Engineer: The target is a START domain-containing protein from Paramecium: MIQQENFTEQQIQQYDQQADQAIQQFQQILPLTPENKWELHSDKNGFKIHLRPDKDTGLNFSRGEGFLPYTIDQIMDVLNQVENAEKFDELCEKACLIQKIRDDLLIFYQRLKDMFIVVSGRDFVILQKRQKIGNQLWVVGKSIELASRPPVKGKVRGELKLGGWLLEEKEGGTQVIYMTWGDPKGNLPAKAVNFASSAQGQVVERLKKFMDQKHGKK

The starting design is an 89-residue minibinder: MTEDERLSKALIRFFKRALIEFGKDIPPERLQLGMELMFFAFVKDDDEYADEIADLLGMTEEQYLEAHRTKSADELKAIFISRLRKLVQ

Predicted starting complex, target first:
């Protein structure tokens, strides 16, 4: 039996403030403006991947984008079950909800696969908040520390500095943008980290394929 | 030598040993992902670790640098993957 967290009102307020700050940062960084310095990495089959170098950390932001012929509600039916990441995210070994603080504020656990046996997988404890603005839904998170949830044996505790989804209603479906910026920690060369990060942008295409199969499409 | 350089060289050397010792037991999709990681991280856009990569591929450094200079990225990737798969067999 997994013990639920007992957060004080003050702790919830602090988490809410951290999540709001993450959403604001995500909104500032995500646009493809010249000042944000996104560089096109791939444009295939209607899916684009951009990378954004960060000189201070040496850790790239990764941005994946594509159109899905599904409503925001249909997409969120998948994303709200955090375990579904195990099915559409090739790197995800385990994902589970730790606690739903509110309908728009949750904490979840994610664990990534070992990459080829040379790189131990990472795990994360992620605070995530949802914010609707007009025809857009922002789903944004960052790592937090919970003493009750230490790293799983054999894994390295990573840090998601910023990551999430923008879902924008369009005619016939939803424009989906995924972005992630993280520090996997441990003894990894920056080039390996940045390649693994660039692969994460492919999750938008994999989500579409998962939803196509779920809805009986090809 | 910087810490990032030390880690890079260690990863390349460890990758070679892992392919030889455990490559047959690795699921094909994970094997391919590892090979692509090494190509895009250390080969596609630079030749900084040419000595280590040449050793990984079973080439002399001169052979590797010639291929790197004269082949397209797609051709170089094909050569890279083909030579790594020989280590698994």
């Amino acid at each position: 039996m997994i013990q639920q967290e007992n957060f004080t009102e003050q702790q919830i307020q602090q988490y809410d403030q951290q999540a709001d700050q993450a959403i604001q940062q995500f909104q500032q960084i995500l646009p493809l403006t010249p000042e944000n310095k996104w560089e096109l990495h791939s444009d295939k089959n209607g899916f684009k991947i951009h990378l954004r170098p960060d000189k201070d950390t040496g850790l790239n932001f990764s941005r994946g984008e594509g159109f899905l012929p599904y409503t925001i509600d249909q997409i969120m039916d998948v994303l709200n079950q955090v375990e579904n990441a195990e099915k559409f995210d090739e790197l995800c070994e385990k994902a589970c909800l730790i606690q739903k603080i509110r309908d728009d504020l949750l904490i979840f656990y994610q664990r990534l696969k070992d990459m080829f046996i040379v790189v131990s997988g990472r795990d994360f404890v992620i605070l995530q908040k949802r914010q609707k603005i007009g025809n857009q839904l922002w789903v944004v998170g960052k790592s937090i520390e919970l003493a009750s949830r230490p790293p799983v044996k054999g894994k390295v505790r990573g840090e998601l500095k910023l990551g999430g989804w923008l879902l924008e209603e369009k005619e016939g479906g939803t424009q989906v943008i995924y972005m992630t910026w993280g520090d996997p920690k441990g003894n990894l060369p920056a080039k390996a980290v940045n390649f693994a990060s660039s692969a994460q942008g492919q999750v938008v295409e994999r989500l579409k394929k998962f939803m196509d199969q779920k809805h009986g499409k090809k | 030598m910087t810490e990032d350089e030390r880690l890079s060289k260690a990863l390349i050397r460890f990758f070679k040993r892992a392919l030889i010792e455990f490559g047959k037991d690795i699921p094909p999709e994970r094997l391919q992902l590892g090979m692509e990681l090494m190509f895009f991280a250390f080969v596609k856009d630079d030749d900084e670790y040419a000595d280590e990569i040449a050793d990984l591929l079973g080439m002399t450094e001169e052979q590797y640098l010639e291929a790197h200079r004269t082949k397209s990225a797609d051709e170089l990737k094909a050569i890279f993957i083909s030579r790594l798969r020989k280590l698994v067999q």

How does it sit?

Analyst: All structures and binding changes here come from a prediction model, not from measurement. The binder's helix 1 lays Phe14, Phe15, Ala18 and Phe22 against a hydrophobic target loop, Phe116 to Val118. Its Leu7 and Leu11 meet target Pro189, and its Asp4 hydrogen-bonds to the backbone of target Ala190. On helix 2, Leu37 and Phe40 touch target Phe195, while Ala41 and Phe42 touch target Lys191. That lysine forms salt bridges with the binder's Asp46 and Glu48.

Engineer: Should I expect F42R to boost binding?

Analyst: No, expect a steep decline. Binder Phe42 rests against target Lys191, and with arginine there the complex has no reliable pose. A positive charge beside that lysine is probably unwelcome.

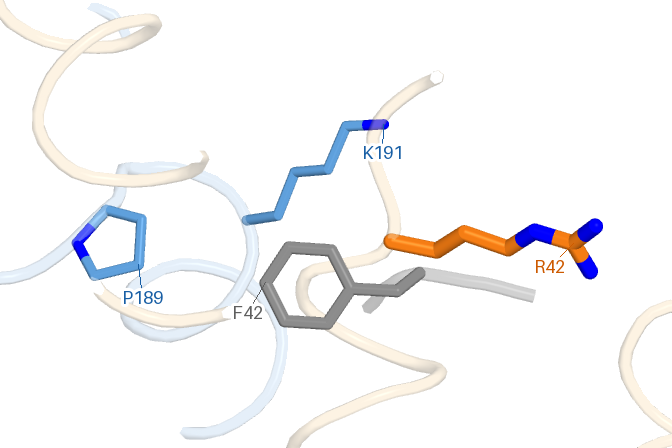
F42R overlaid on the template's pose near target Pro189 and Lys191, with the old side chain gray, the new one orange and target residues blue. Each close-up shows one of several predicted models, with close polar atoms joined by dashes; the description keeps to bonds found in a majority of the models.

Engineer: If the template, our best design so far, acquires L33R and A67L, which way does binding move?

Analyst: Far downward, most likely. Binder Leu33 on helix 2 only grazes target Leu91, and Ala67 on helix 4 has no consistent contact. The variant cannot be placed with confidence, and the trial does not separate the two mutations.

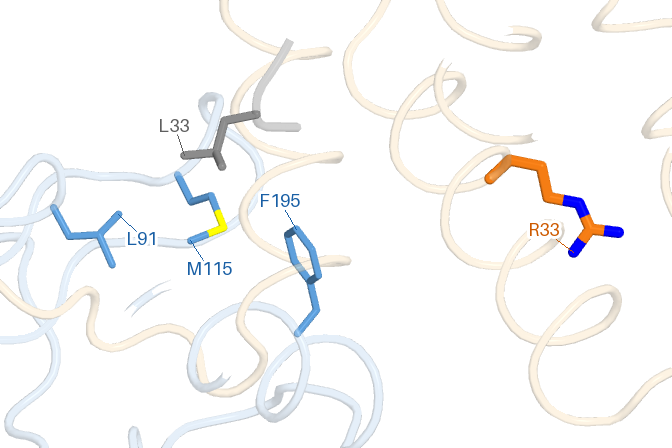
L33R overlaid on the template's pose near target Leu91, Met115 and Phe195.

Engineer: Does D4Y weaken or strengthen the grip?

Analyst: It weakens the predicted grip. Binder Asp4 hydrogen-bonds to the backbone of target Ala190, and tyrosine leaves the pose uncertain. A small carboxylate suits exposed backbone at the start of a helix, a role a bulky ring may fill poorly.

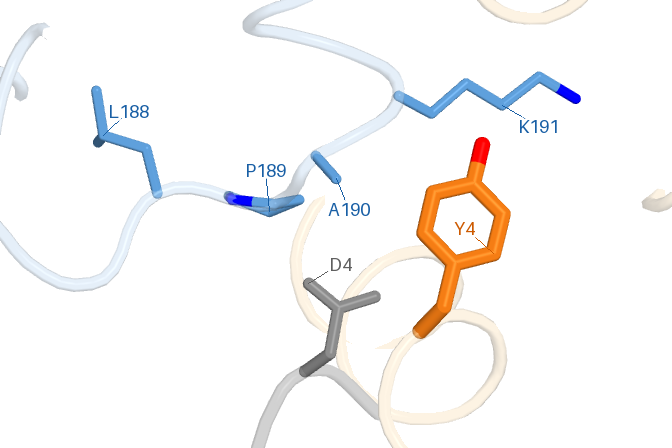
D4Y beside target Pro189, Ala190 and Lys191.

Engineer: Describe the change in predicted affinity from E36M.

Analyst: Predicted affinity falls sharply. Binder Glu36 on helix 2 just brushes target Phe195, yet methionine yields no dependable pose. So faint a contact does not explain the loss.

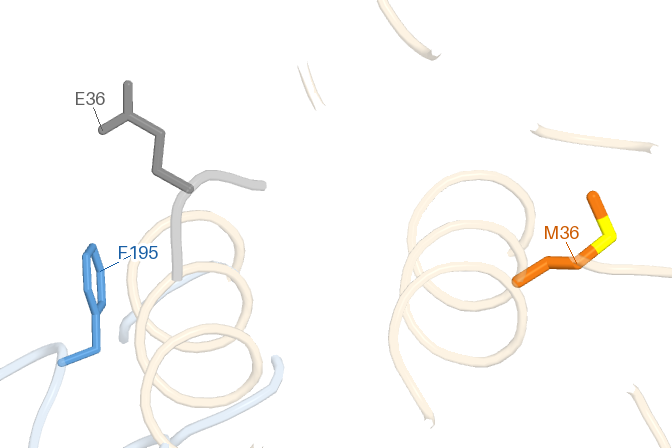
E36M overlaid on the template's pose near target Phe195.

Engineer: Would F14L with F15H make the binder better?

Analyst: Probably not; it looks much worse. Binder Phe14 lies against target Val118 and Phe15 against target Phe116, and the variant has no clear placement. A smaller leucine and a more polar histidine may cover this greasy loop poorly, though either could be responsible.

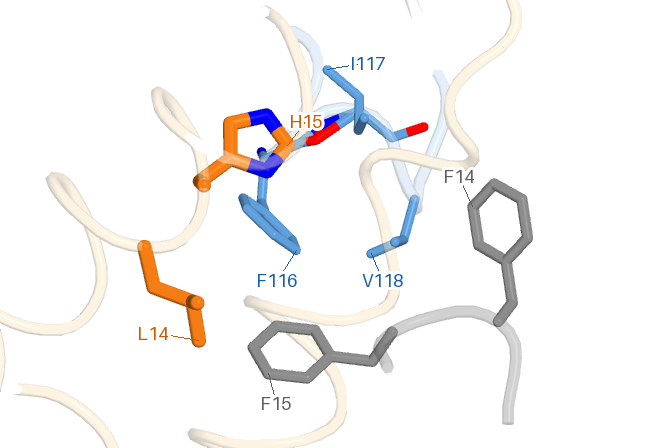
F14L and F15H overlaid on the template's pose near target Phe116, Ile117 and Val118.

Engineer: Should I expect a boost from A18M?

Analyst: No, expect a decline. Binder Ala18 sets its methyl group against target Ile117, and with methionine the pose becomes doubtful. There may be too little room for a long side chain.

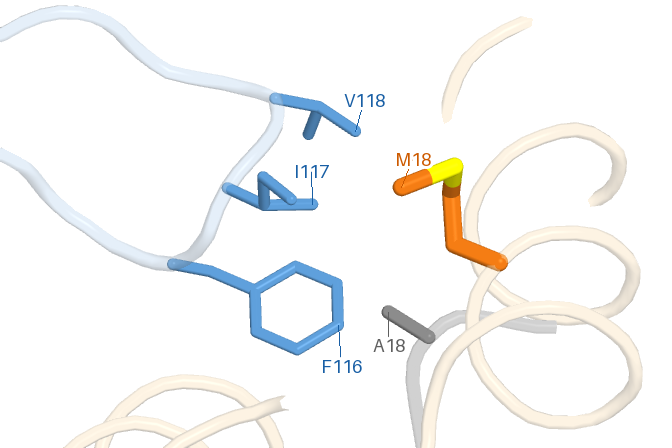
A18M beside target Phe116, Ile117 and Val118.

Engineer: Suppose the template acquires E36L. Where does binding go?

Analyst: Steeply downward, most likely. Leucine, like methionine, gives no trustworthy pose, despite target Phe195 nearby. Since both hydrophobic replacements fail, binder Glu36 may matter for its charge or polarity, but the contacts do not show how.

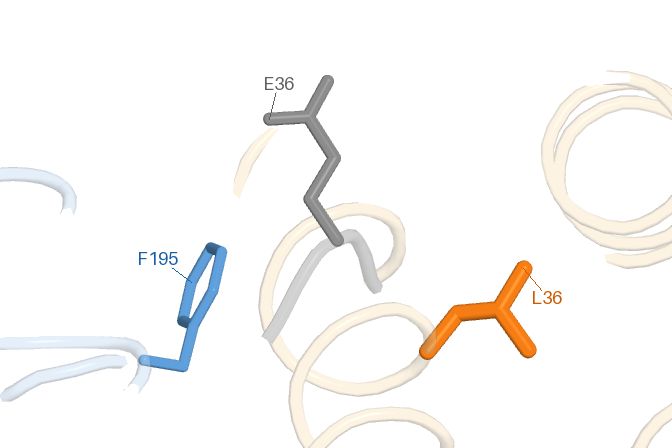
E36L overlaid on the template's pose near target Phe195.

Engineer: Do F40V and A41K together tighten or loosen the grip?

Analyst: They are predicted to loosen it greatly. Binder Phe40 leans on target Phe195 and Ala41 on target Lys191, while the variant's placement is unresolved. Valine removes an aromatic ring and lysine brings bulk and like charge toward Lys191, so either could hurt.

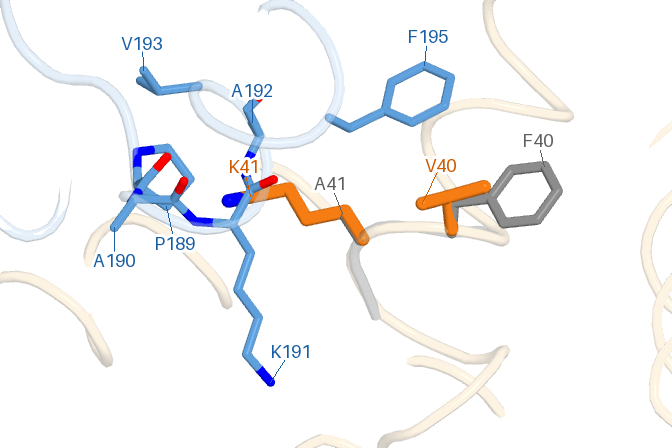
F40V and A41K overlaid on the template's pose near target Lys191, Ala192 and Phe195.

Engineer: What does L33Y do to predicted affinity?

Analyst: Predicted affinity rises sharply, and this variant becomes the template. Where binder Leu33 hardly reaches target Leu91, tyrosine packs against target Lys113, plausibly because a broad ring suits lysine's hydrocarbon stem.

The wider interface shifts too. Binder Phe15 gains packing with target Ile117, Met38 with Phe116, and Asp4 with Ala190. Meanwhile binder Ala18 leaves target Ile117, Phe40 leaves Phe195, and Ala41 leaves Lys191. Some of the gain may come from this reseating on the hydrophobic loop.

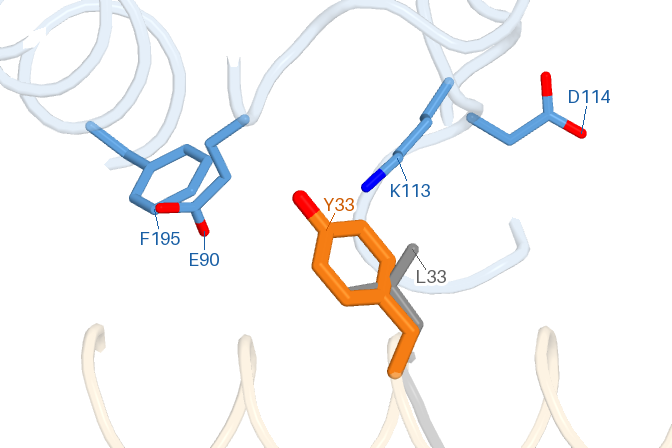
L33Y, with the old binder overlaid on the new pose, near target Glu90, Lys113 and Asp114.

Engineer: Would L7A improve this template?

Analyst: Probably not; it looks worse. Binder Leu7 spans target Asn187 and Pro189, whereas alanine reaches only the proline. Binder Asp4 also loses its packing with target Ala190, although Phe40 regains target Phe195. Leucine's reach seems to help seat this end of helix 1.

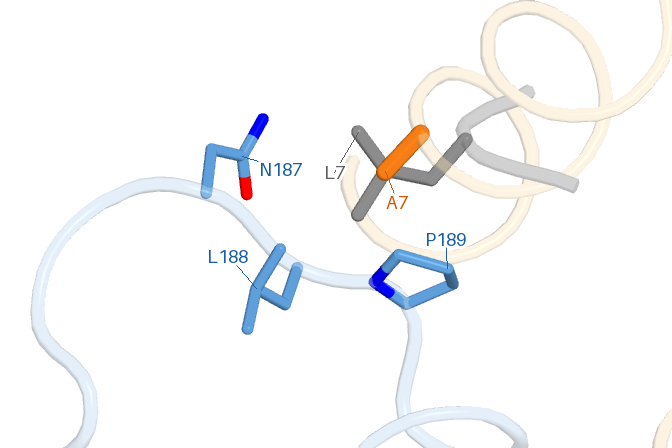
L7A beside target Asn187, Leu188 and Pro189.

Engineer: Is L11E likely to boost binding?

Analyst: No, expect a large decline. In this template binder Leu11 touches target Phe116, and glutamate leaves no convincing pose. Burying a charge against an aromatic ring probably costs hydration with little in return.

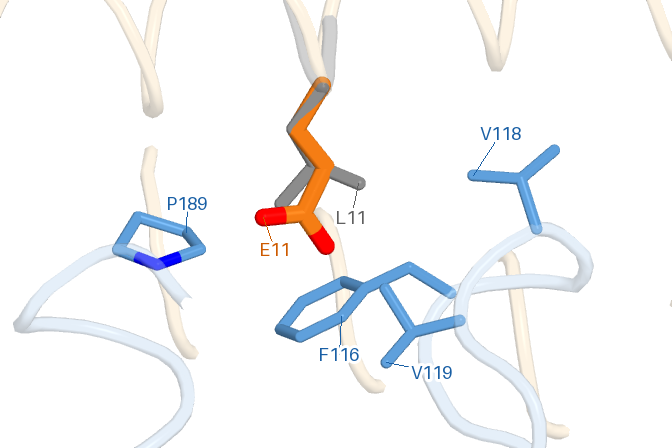
L11E overlaid on the template's pose near target Phe116, Val118 and Pro189.

Engineer: If the template takes on L37V, which way does binding move?

Analyst: Upward, most likely, so Val37 joins Tyr33 in the template. Binder Leu37 contacts target Met115, Phe116 and Phe195, and valine keeps the phenylalanines. Binder Ala41 regains target Lys191 and Phe42 picks up target Phe116, while Asp4 stops packing against target Ala190. The changed shape may let helix 2 settle more comfortably.

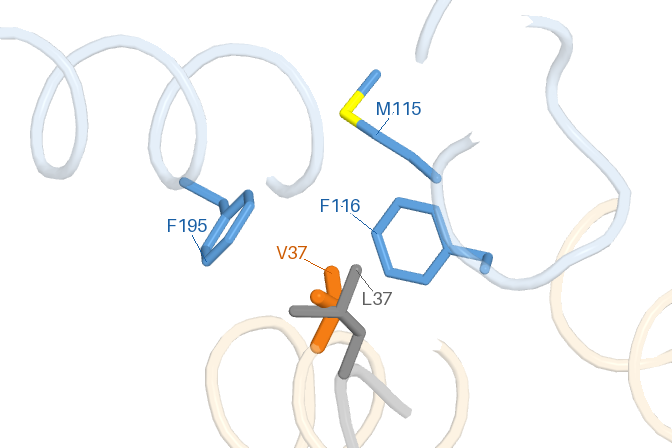
L37V beside target Met115, Phe116 and Phe195.

Engineer: Does L31F weaken or strengthen the hold?

Analyst: It greatly weakens the modelled hold. Binder Leu31 on helix 2 skims target Ile117, but phenylalanine finds no lasting contact. Binder Tyr33 also loses target Lys113, and Met38 and Ala41 lose target Phe116. The larger ring may disturb how the whole helix sits.

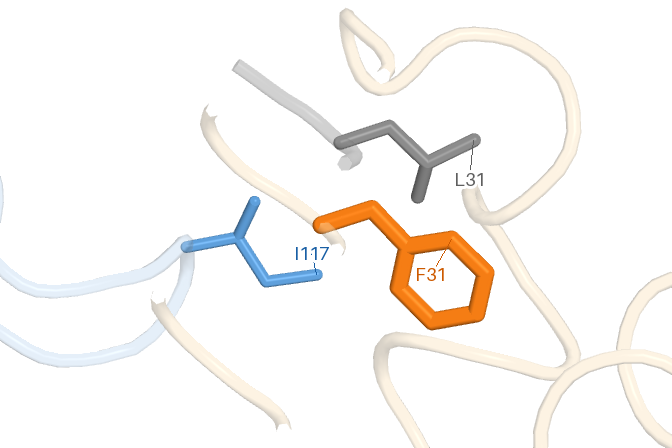
L31F near target Ile117.

Engineer: Describe how predicted affinity responds to Y33R with V37Q.

Analyst: Predicted affinity rises, and both mutations enter the template. Binder Gln37 keeps valine's contacts with target Phe116 and Phe195, adds Met115, and hydrogen-bonds to the Phe116 backbone. Binder Tyr33 lies against target Glu90 and Lys113, and arginine retains only Lys113, despite their like charges. Binder Phe42 loses target Phe116.

The hydrogen bond is a plausible source of the gain, but neither mutation is tested alone. Arg33 also appears in the poor variant with A67L, so that result may reflect its partner mutation or its surroundings.

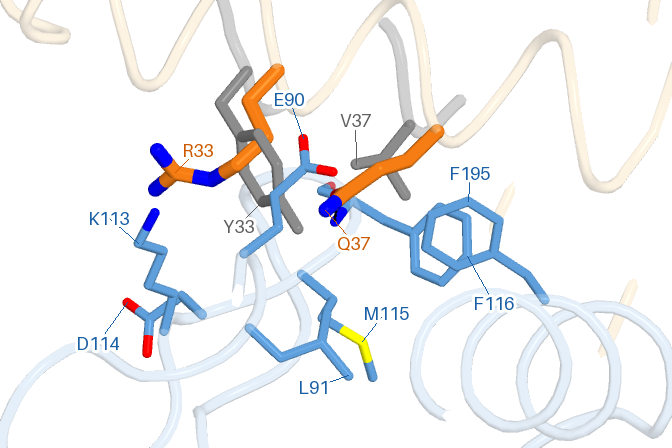
Y33R and V37Q beside target Glu90, Lys113, Met115, Phe116 and Phe195.

Engineer: Would R30E make the binder better?

Analyst: Probably not; it looks unchanged, and the template stays. Binder Arg30 on helix 2 forms a salt bridge with target Asp114 and a hydrogen bond to the Ile117 backbone. Glutamate gives up both and puts like charge near Asp114. The contacts do not explain why this is tolerated.

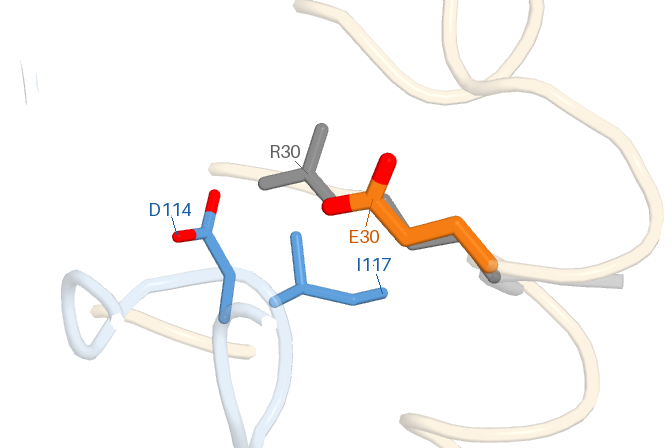
R30E beside target Asp114 and Ile117.

Engineer: Should I expect R30H to boost binding?

Analyst: No, expect essentially no change, so Arg30 remains. Histidine trades the salt bridge and hydrogen bond for a glancing touch on target Ile117. Both substitutions suggest those polar links add little overall, perhaps because water competes for them.

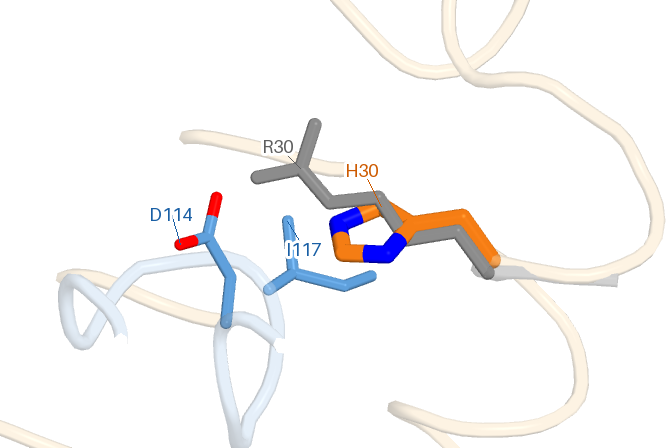
R30H beside target Asp114 and Ile117.

Engineer: If the template acquires F15Q, where does binding go?

Analyst: Far downward, most likely. Binder Phe15 nestles against target Phe116 and Ile117, and glutamine leaves the complex without a credible pose. A polar amide probably cannot replace that hydrophobic surface, which also fits the earlier loss involving histidine here.

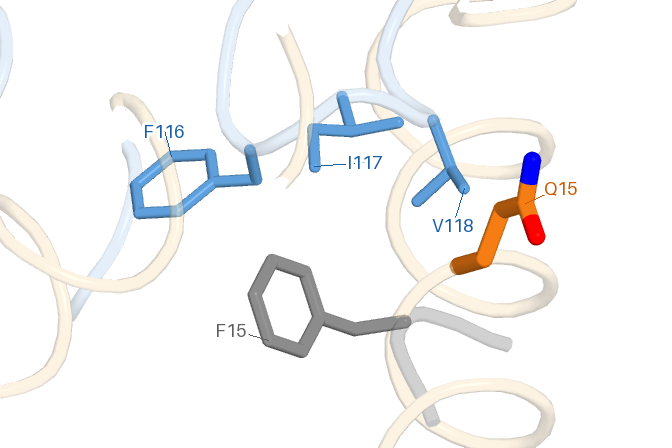
F15Q overlaid on the template's pose near target Phe116, Ile117 and Val118.

Engineer: Which design comes out best overall?

Analyst: The one carrying L33R and L37Q relative to the start. It is predicted to bind far better, with a confidently modelled interface. Its sequence is: MTEDERLSKALIRFFKRALIEFGKDIPPERLQRGMEQMFFAFVKDDDEYADEIADLLGMTEEQYLEAHRTKSADELKAIFISRLRKLVQ

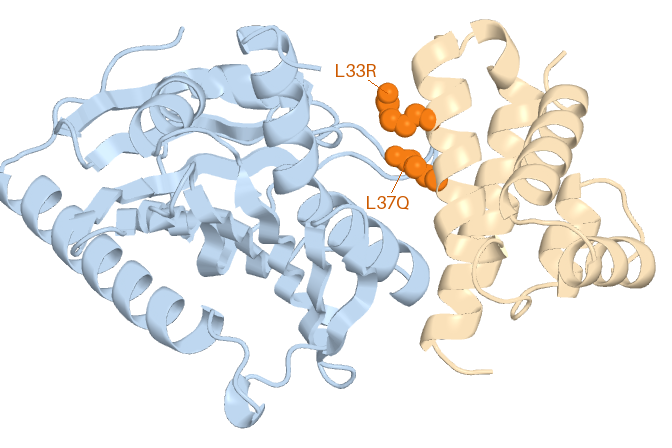
The final complex, with the target pale blue, the binder pale orange and the side chains changed by L33R and L37Q as orange spheres.

Engineer: What does this target want from a binder?

Analyst: The predictions favor hydrophobic cover for target Phe116, Ile117 and Pro189, supplied by the binder's aromatic Phe15 and its Leu7, Leu11 and Met38. At binder position 37 they prefer valine to leucine, and better still a glutamine that reaches the target's backbone, paired with Arg33. Position 33 does well with a side chain that can lie along target Lys113. Around target Lys191, the favored design keeps the binder's small Ala41, aromatic Phe42 and acidic Asp46 and Glu48, though those acids are never varied. It also keeps Phe40 against target Phe195 and Asp4 at the backbone of target Ala190.

On the binder, the predictions argue against polar replacements at 11 and 15, positive charge at 42, added bulk at 4, 18 and 31, trimming Leu7, and hydrophobic substitutes for Glu36. Position 30 appears tolerant, even of a charge reversal.